Side-chain substitutions in a minibinder against a GPW/gp25 family protein

The starting design was a helical minibinder of 92 residues, modelled against a GPW/gp25 family protein from Hyphomicrobiales.

Target sequence: MADSTGFSALSPAEMREDFAHVQQSVRIILTTRIGTRVMRRDFGSAIPDLIDRRMTQANVLLLYAAAADALQRWEPRFSLRKASIEAMSVQGQIELRLEGIYYPRGHRGDWSVTQSRDVTVTFGVQGGRA

Starting binder sequence: NNMSPLEEIINLLRRIIRLLENSEDEPDARTRRLNKKAAKTARKILKKLEKKRAAGEEDESYDDLLMFILVRMDPEEREAYVNVYEAYLAAQ

Structure prediction before any mutation:
Amino acid sequence: MADSTGFSALSPAEMREDFAHVQQSVRIILTTRIGTRVMRRDFGSAIPDLIDRRMTQANVLLLYAAAADALQRWEPRFSLRKASIEAMSVQGQIELRLEGIYYPRGHRGDWSVTQSRDVTVTFGVQGGRA
Amino acid sequence: NNMSPLEEIINLLRRIIRLLENSEDEPDARTRRLNKKAAKTARKILKKLEKKRAAGEEDESYDDLLMFILVRMDPEEREAYVNVYEAYLAAQ
């Protein structure tokens, strides 16, 4: 069997495992409320406290800034570049689409390999998985 | 009137920079220092946006341009910027 992990830059297995972990990390970070206070040094983000508020211009700015802060602090392997709110679904879910640069070897201090990636994080009261 | 997203962002950023620079009413010295730091960074970003406008690069949405600003700040600068932005919007 040809080595399925022998791609030029990263093997399919390395890419799936590394990015899947980063995707999960991003989702956990953004959906975890910081302690009982927003914008604290604790793990998570301020987004859970903001997502229930009306999406005014000010609240959208706060939400985007909270995403940038949380990911810069807690997931440096994903460097956020763009964000957009995809709109509420009829099920009461809000989707936040994040575009950024993924560094698959950043945990090893190697920032030379980069990939453009998207992550979608769903917030809502209904529960279903995003 | 039909101002482009880039023109809107440039005008907004100019207003926020002015507010950051004129923070004499802020009693906390650390906050005044961070506002000054954030203003300096915001002025560098403004120059980049003005270059985009001069080059005719007007294909970015308002949200893209907002994130363009935010990701070029460090966390303390972003905090200062957001606090002033909130105050600005509340006063409108």

The binder lay with helices 3 and 4 across a target helix and a neighbouring strand. Binder L66, M67 and L70 covered a largely nonpolar patch around target L61, Y64 and A65, with M67 reaching the strand, while binder R78 paired with target D69. All structures and effects on binding described here came from computation, not experiment.

Each trial modified the best design so far, called the template. Substituted residues always belong to the binder.

1. The first trial combined V71I in helix 3 with P75R in helix 4. V71 had grazed target L80 and R81, and P75 had rested on target Q72. Computed binding went up, and the variant became the template. I71 packed against target R81, whereas R75 only brushed target D69. The larger isoleucine may have reached the strand better, although its effect was not isolated.

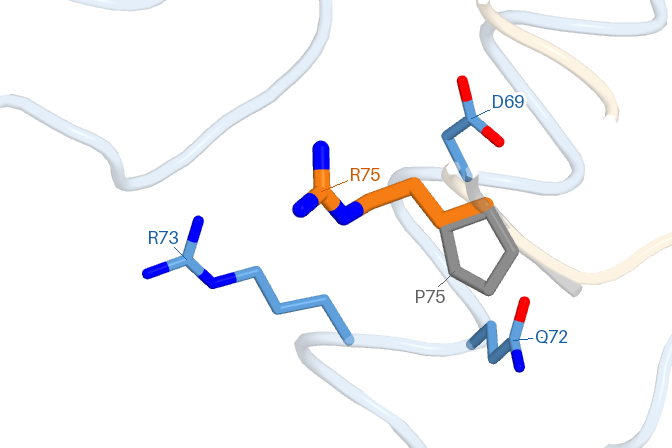
P75R beside target D69, Q72 and R73, with the old side chain gray, the new one orange and target residues blue. These views use one predicted model apiece and draw its polar contacts as dashes; the text goes by what most predictions agree on, which may be fewer bonds.

2. I45T, E86R and L89V were introduced together. I45, in helix 2, had no lasting target contact; in helix 4, E86 lay against target L62 and L89 against target A58. Predicted affinity was higher, and all three were carried forward. T45 stayed off the interface, and R86 and V89 kept the same partners, although R86 now lay near the similarly charged target R53. These contacts did not explain the gain.

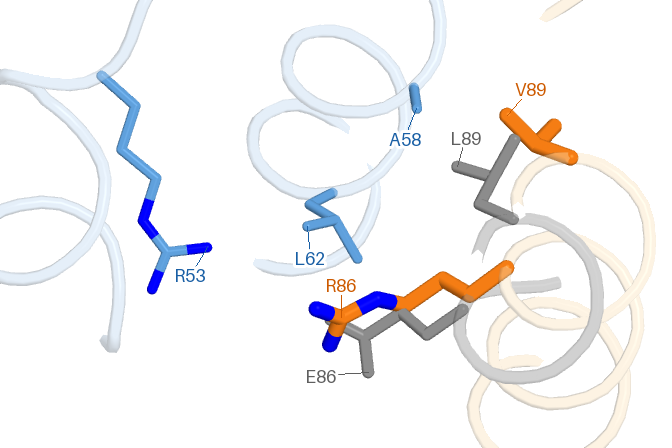
E86R and L89V with target R53, A58 and L62.

3. D64G and L66M in helix 3 accompanied the reversion R86E. D64 had formed a salt bridge with target K82, L66 had covered target L61 and Y64, and R86 had touched target L62. The variant greatly underperformed the template in silico. E86 gained a salt bridge to target R53, but G64 made no stable contact and M66 retained only target L61. The helix 3 losses, perhaps compounded by glycine's flexibility, probably outweighed the new charge pair.

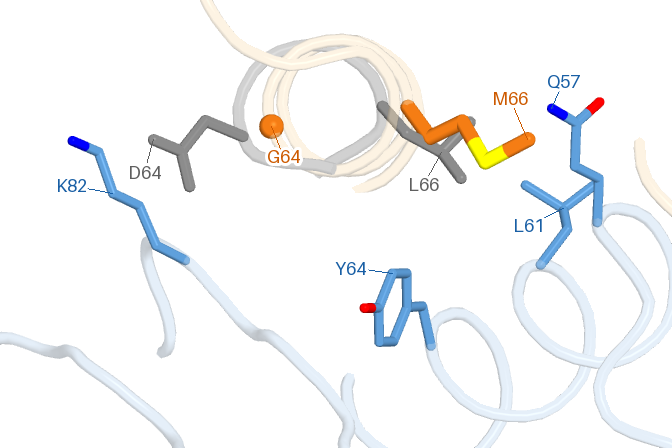
L66M and D64G with target Q57, L61, Y64 and K82.

4. Y81L replaced a helix 4 tyrosine that scarcely reached target L61. The substitution was expected to enhance affinity and joined the template. L81 packed against that leucine, suggesting that a compact aliphatic group fitted better than the ring. Elsewhere, binder Y85 gained a hydrogen bond to the backbone of target A58, binder M67 and R75 settled against target R81 and D69 respectively, and binder R86 was no longer close to target R53.

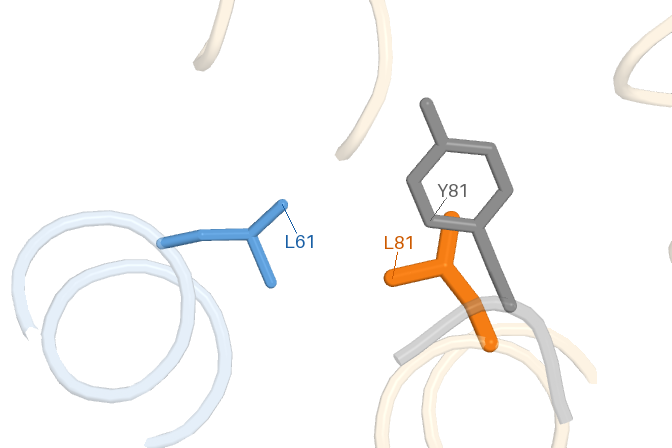
Y81L next to target L61.

5. I16L in helix 1 was tried with L70R and I71S. I16 had brushed target L61, L70 had covered target Y64 and A65, and I71 had met target R81. Computed binding fell sharply. The binder could not be placed reliably, so its new contacts were unknown. A charge on the nonpolar patch was one plausible cause, and lost packing at position 71 another.

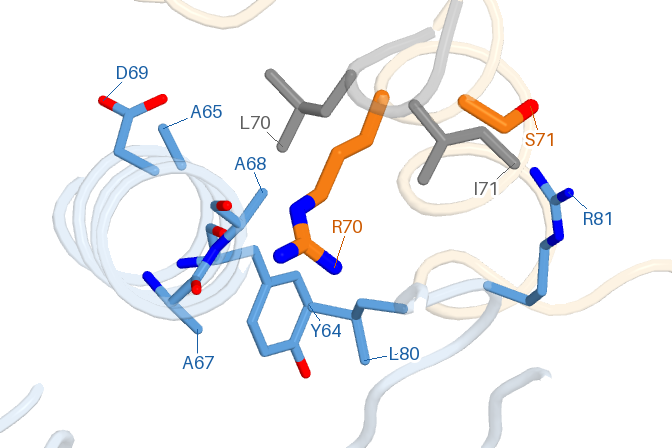
L70R and I71S, overlaid on the template's pose, near target Y64, A65 and R81.

6. The next substitutions were L66E, L70I and R78V. The two leucines had spanned target V60, L61, Y64 and A65, while R78 in helix 4 lay on target A68, formed a salt bridge with D69 and hydrogen-bonded to Q72. Predicted affinity was far lower, and no dependable binding mode emerged. Adding a carboxylate to the hydrophobic centre and removing arginine's polar bonds could both have contributed.

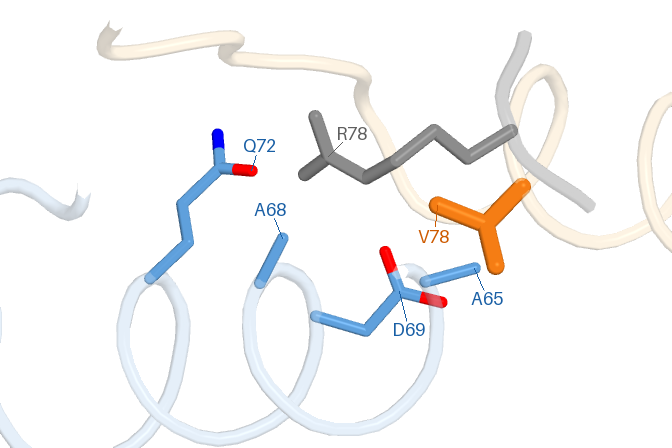
R78V, overlaid on the template's pose, with target A65, A68, D69 and Q72.

7. L12F, L70N and R75L altered a helix 1 residue grazing target L61, the leucine on target Y64 and A65, and the arginine against target D69 and Q72. Together they were expected to reduce affinity greatly, and the binder's position became uncertain. A small polar asparagine seemed a poor replacement for L70, though the other changes could not be excluded.

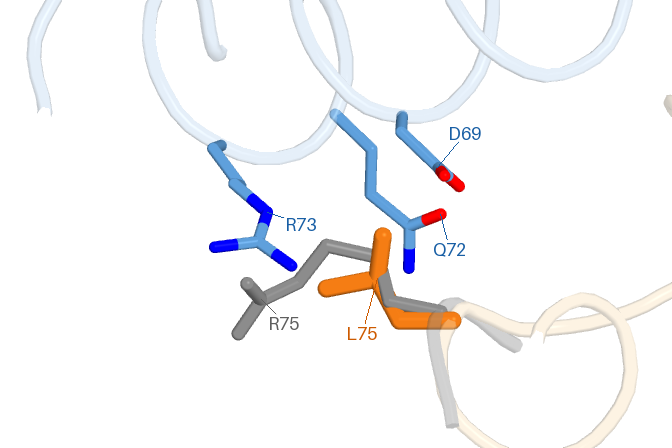
R75L alongside target D69, Q72 and R73.

8. D63Y changed a helix 3 aspartate that both touched and hydrogen-bonded to target Y64. Computed binding went down. Y63 packed against target V60 and Y64 without the hydrogen bond; binder M67 also lost target R81 and A83, and binder R75 lost target D69. The added bulk apparently did not compensate for the polar bond and may have displaced other contacts.

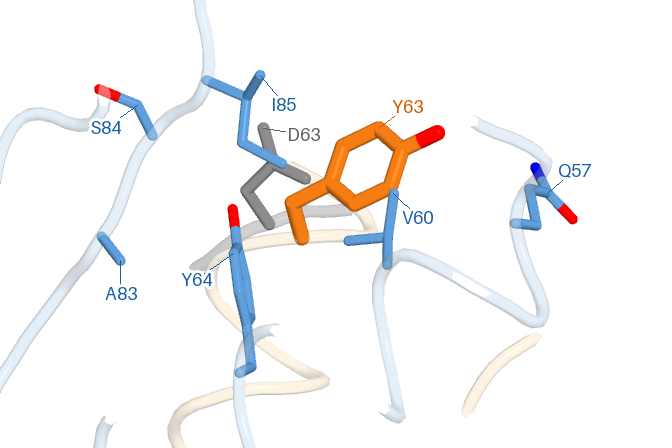
D63Y among target V60, Y64, A83 and I85.

9. D63N, L66G and R86F came next. D63 had bonded to target Y64, L66 had nestled among target V60, L61 and Y64, and R86 had leaned on target L62. This design underperformed severely in silico and had no well-defined placement. Removing the side chain at position 66 probably cost both hydrophobic contact and helix stability, but the three effects were not separated.

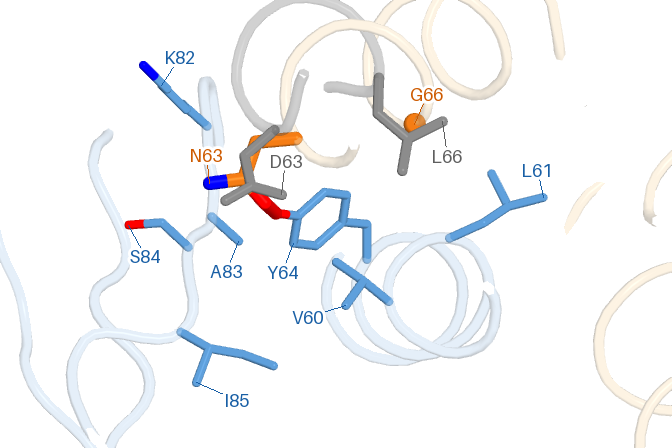
D63N and L66G with target V60, L61, Y64 and nearby strand residues.

10. D63I and L66A again replaced the hydrogen-bond partner of target Y64 and the leucine against target V60, L61 and Y64. Predicted affinity was much lower, with no trustworthy model of the complex. Isoleucine's side chain cannot hydrogen-bond and alanine has little of leucine's reach, so either could have loosened helix 3 from the target.

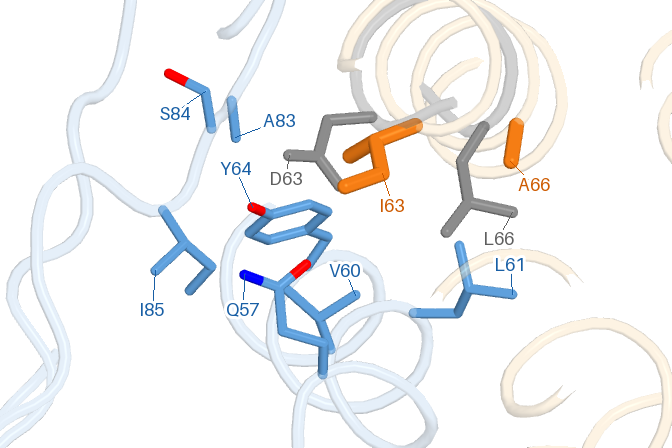
D63I and L66A facing target V60, L61 and Y64.

11. R75H and Y85H placed histidines in helix 4. R75 had contacted target D69 and Q72; Y85 had touched target A58, L61 and L62 and bonded to the A58 backbone. Computed binding was essentially unchanged, and the template was retained. H75 only skimmed its partners. H85 kept the hydrogen bond and most packing, which may have sufficed even though both it and binder R86 lost target L62.

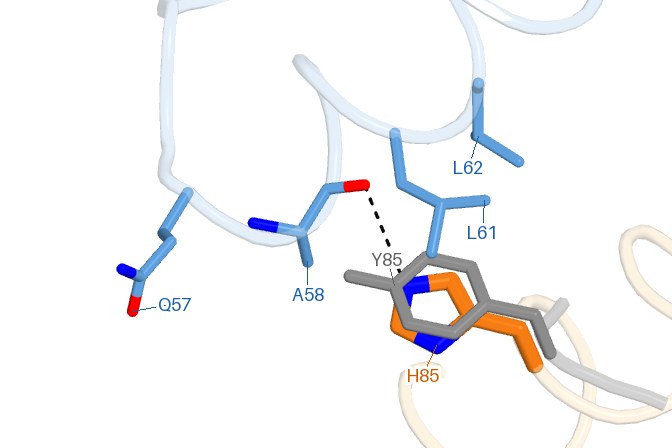
Y85H with target Q57, A58, L61 and L62.

12. L66R, L70N and L81Q exchanged three leucines that together covered target V60, L61, Y64 and A65. A large drop in computed binding followed, and the binding geometry was unresolved. Polar side chains are costly to remove from water, and this mostly nonpolar surface presumably offered little in return.

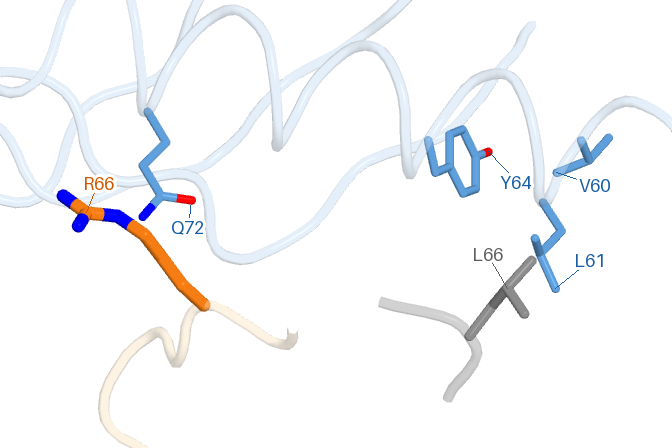
L66R, superimposed on the template's pose, near target V60, L61 and Y64.

13. L12I altered the helix 1 leucine at the fringe of target L61. The variant underperformed in silico. I12 remained marginal, but binder L81 lost its packing on target L61, and binder Y85 its bond to target A58. Branching nearer the backbone may have shifted the binder's helices, affecting the interface indirectly.

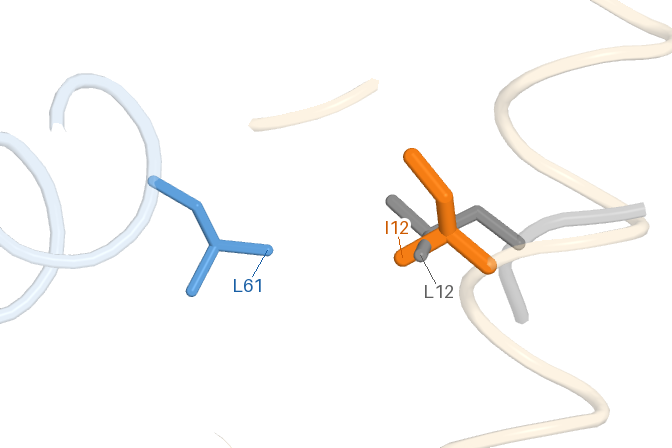
L12I near target L61.

14. D63E lengthened the aspartate bonded to target Y64, while R75D reversed the charge beside target D69, Q72 and R73. Predicted affinity was lower. E63 still touched target Y64 but without the hydrogen bond, D75 made only glancing contacts, and binder M67 lost target R81. Glutamate may have been too long for the bond, although this trial alone could not assign the loss.

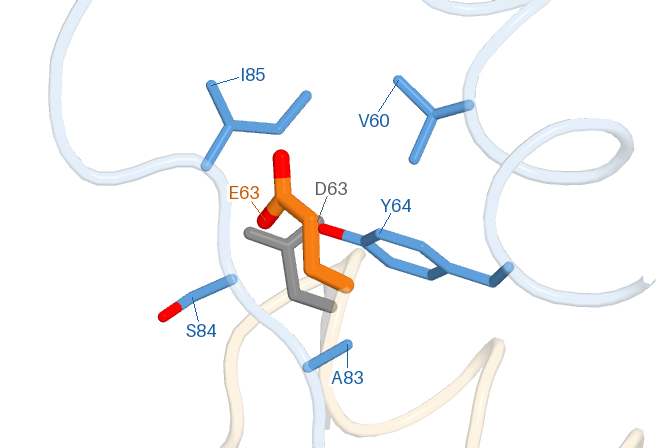
D63E with target V60, Y64, A83, S84 and I85.

15. D64E, R75V and R78L were combined. D64 and R78 had formed salt bridges with target K82 and D69 respectively, and R75 had lain on target D69 and Q72. The set was expected to reduce affinity substantially. E64 hardly reached target K82, V75 met target R73, and L78 packed on target A68 and D69. Losing both salt bridges and the hydrogen bond to target Q72 was the likely cause.

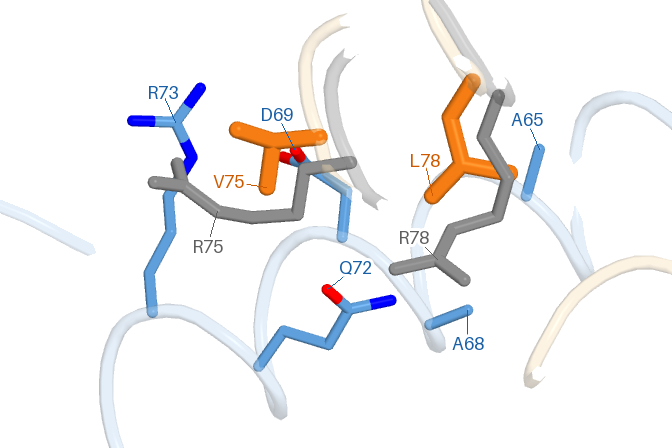
R78L and R75V opposite target A68, D69, Q72 and R73.

16. D64S and L70K replaced the partner of target K82 and the leucine over target Y64 and A65. Computed binding went down steeply. The binder adopted a different pose, in which S64 had no persistent contact and K70 merely grazed target K82. Burying a lysine while giving up a salt bridge may have disfavoured the original arrangement.

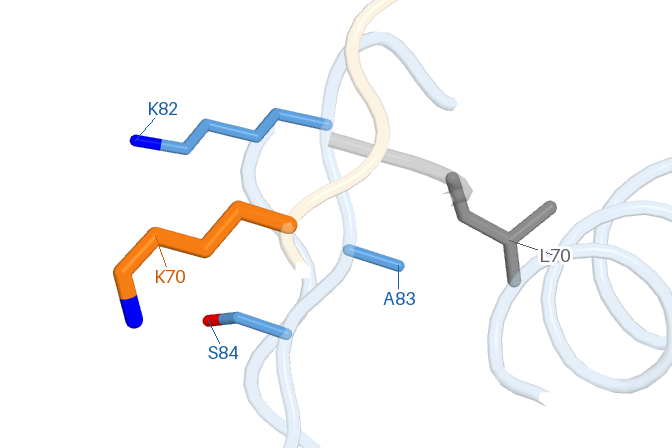
L70K, with the template laid onto the new pose, near target K82, A83 and S84.

17. I16M changed a helix 1 residue in faint contact with target L61. Predicted affinity stayed about level, and the substitution was not adopted. M16 had no sustained target contact, and binder M67 and L81 lost their packing on target R81 and L61 respectively. The peripheral position seemed to tolerate another hydrophobic residue.

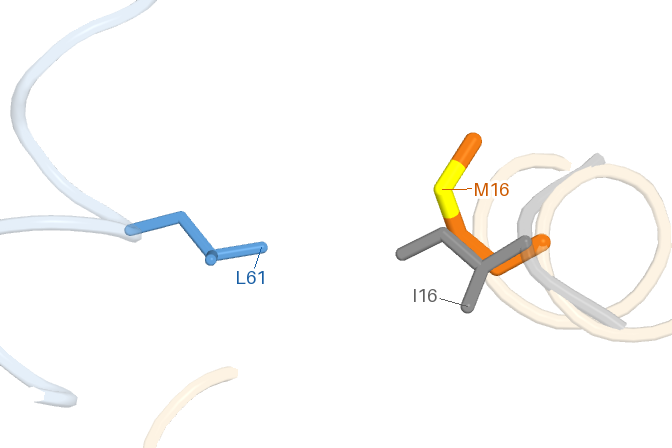
I16M and target L61.

18. M67L replaced the helix 3 methionine spanning target Y64 and strand residues L80 to A83. The variant performed comparably in silico, leaving the template in place. L67 held the strand but not target Y64. Binder D64 traded its salt bridge for a hydrogen bond to the backbone of target A83, binder R78 replaced R75 in packing on target D69, and binder Y85 lost its hydrogen bond. Gains and losses apparently balanced.

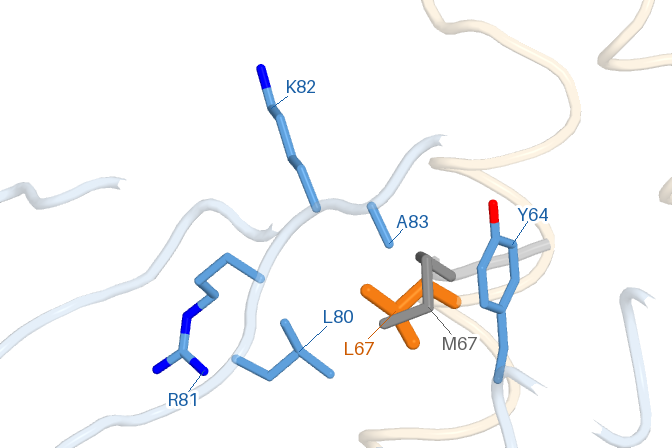
M67L against target Y64 and L80 to A83.

19. R75D was made alone, at the arginine touching target D69 and Q72 near target R73. Computed binding hardly moved, and the template kept R75. D75 made only light contact with target D69 and Q72. Tolerance of this reversal suggested that charge mattered little here, that D63E caused the loss in trial 14, and perhaps that V71I supplied the gain in trial 1.

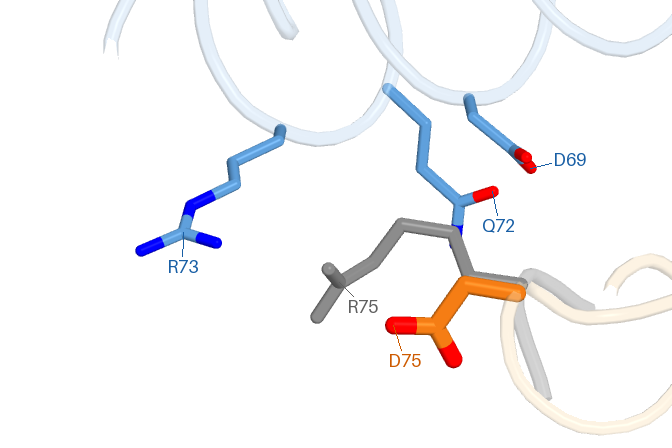
R75D beside target D69, Q72 and R73.

The best design overall came from trial 4 and carried I45T, V71I, P75R, Y81L, E86R and L89V. Its predicted affinity was far higher than that of the starting design, and its interface was modelled with confidence.

Final binder sequence: NNMSPLEEIINLLRRIIRLLENSEDEPDARTRRLNKKAAKTARKTLKKLEKKRAAGEEDESYDDLLMFILIRMDREEREALVNVYRAYVAAQ

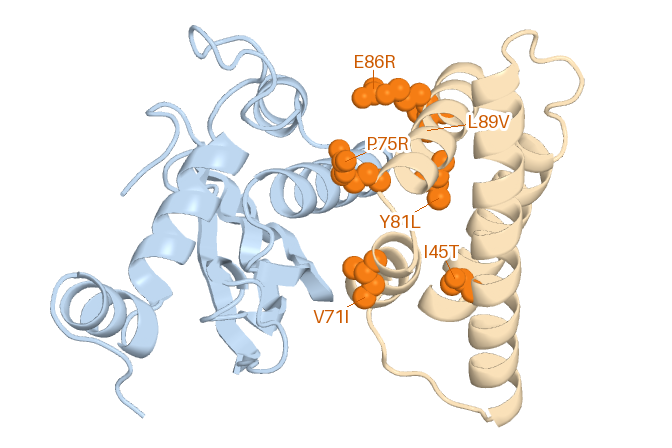
The final complex, with the target pale blue, the binder pale orange and side chains that differ from the start shown as orange spheres.

Against this target, the predictions favoured a hydrophobic centre, with binder leucines at 66, 70 and 81 covering target V60, L61, Y64 and A65. Methionine or leucine at binder position 67, alongside I71, covered the strand. Binder V82, Y85, R86 and V89 extended the interface over target A58 and L62, and histidine appeared acceptable at 85.

Around that centre, the predictions favoured well-placed polar groups: aspartate at binder position 63 for target Y64 and, on the evidence of combined substitutions only, aspartate at 64 for target K82 and arginine at 78 for target D69 and Q72. Binder position 75 accepted either charge. The computed results argued against polar or very small residues at 66 and polar ones at 70, though these were always tested with other changes. They also disfavoured larger side chains at 63, nonpolar replacements at 78, and isoleucine at 12, where even a conservative change at the edge of the interface lowered predicted affinity.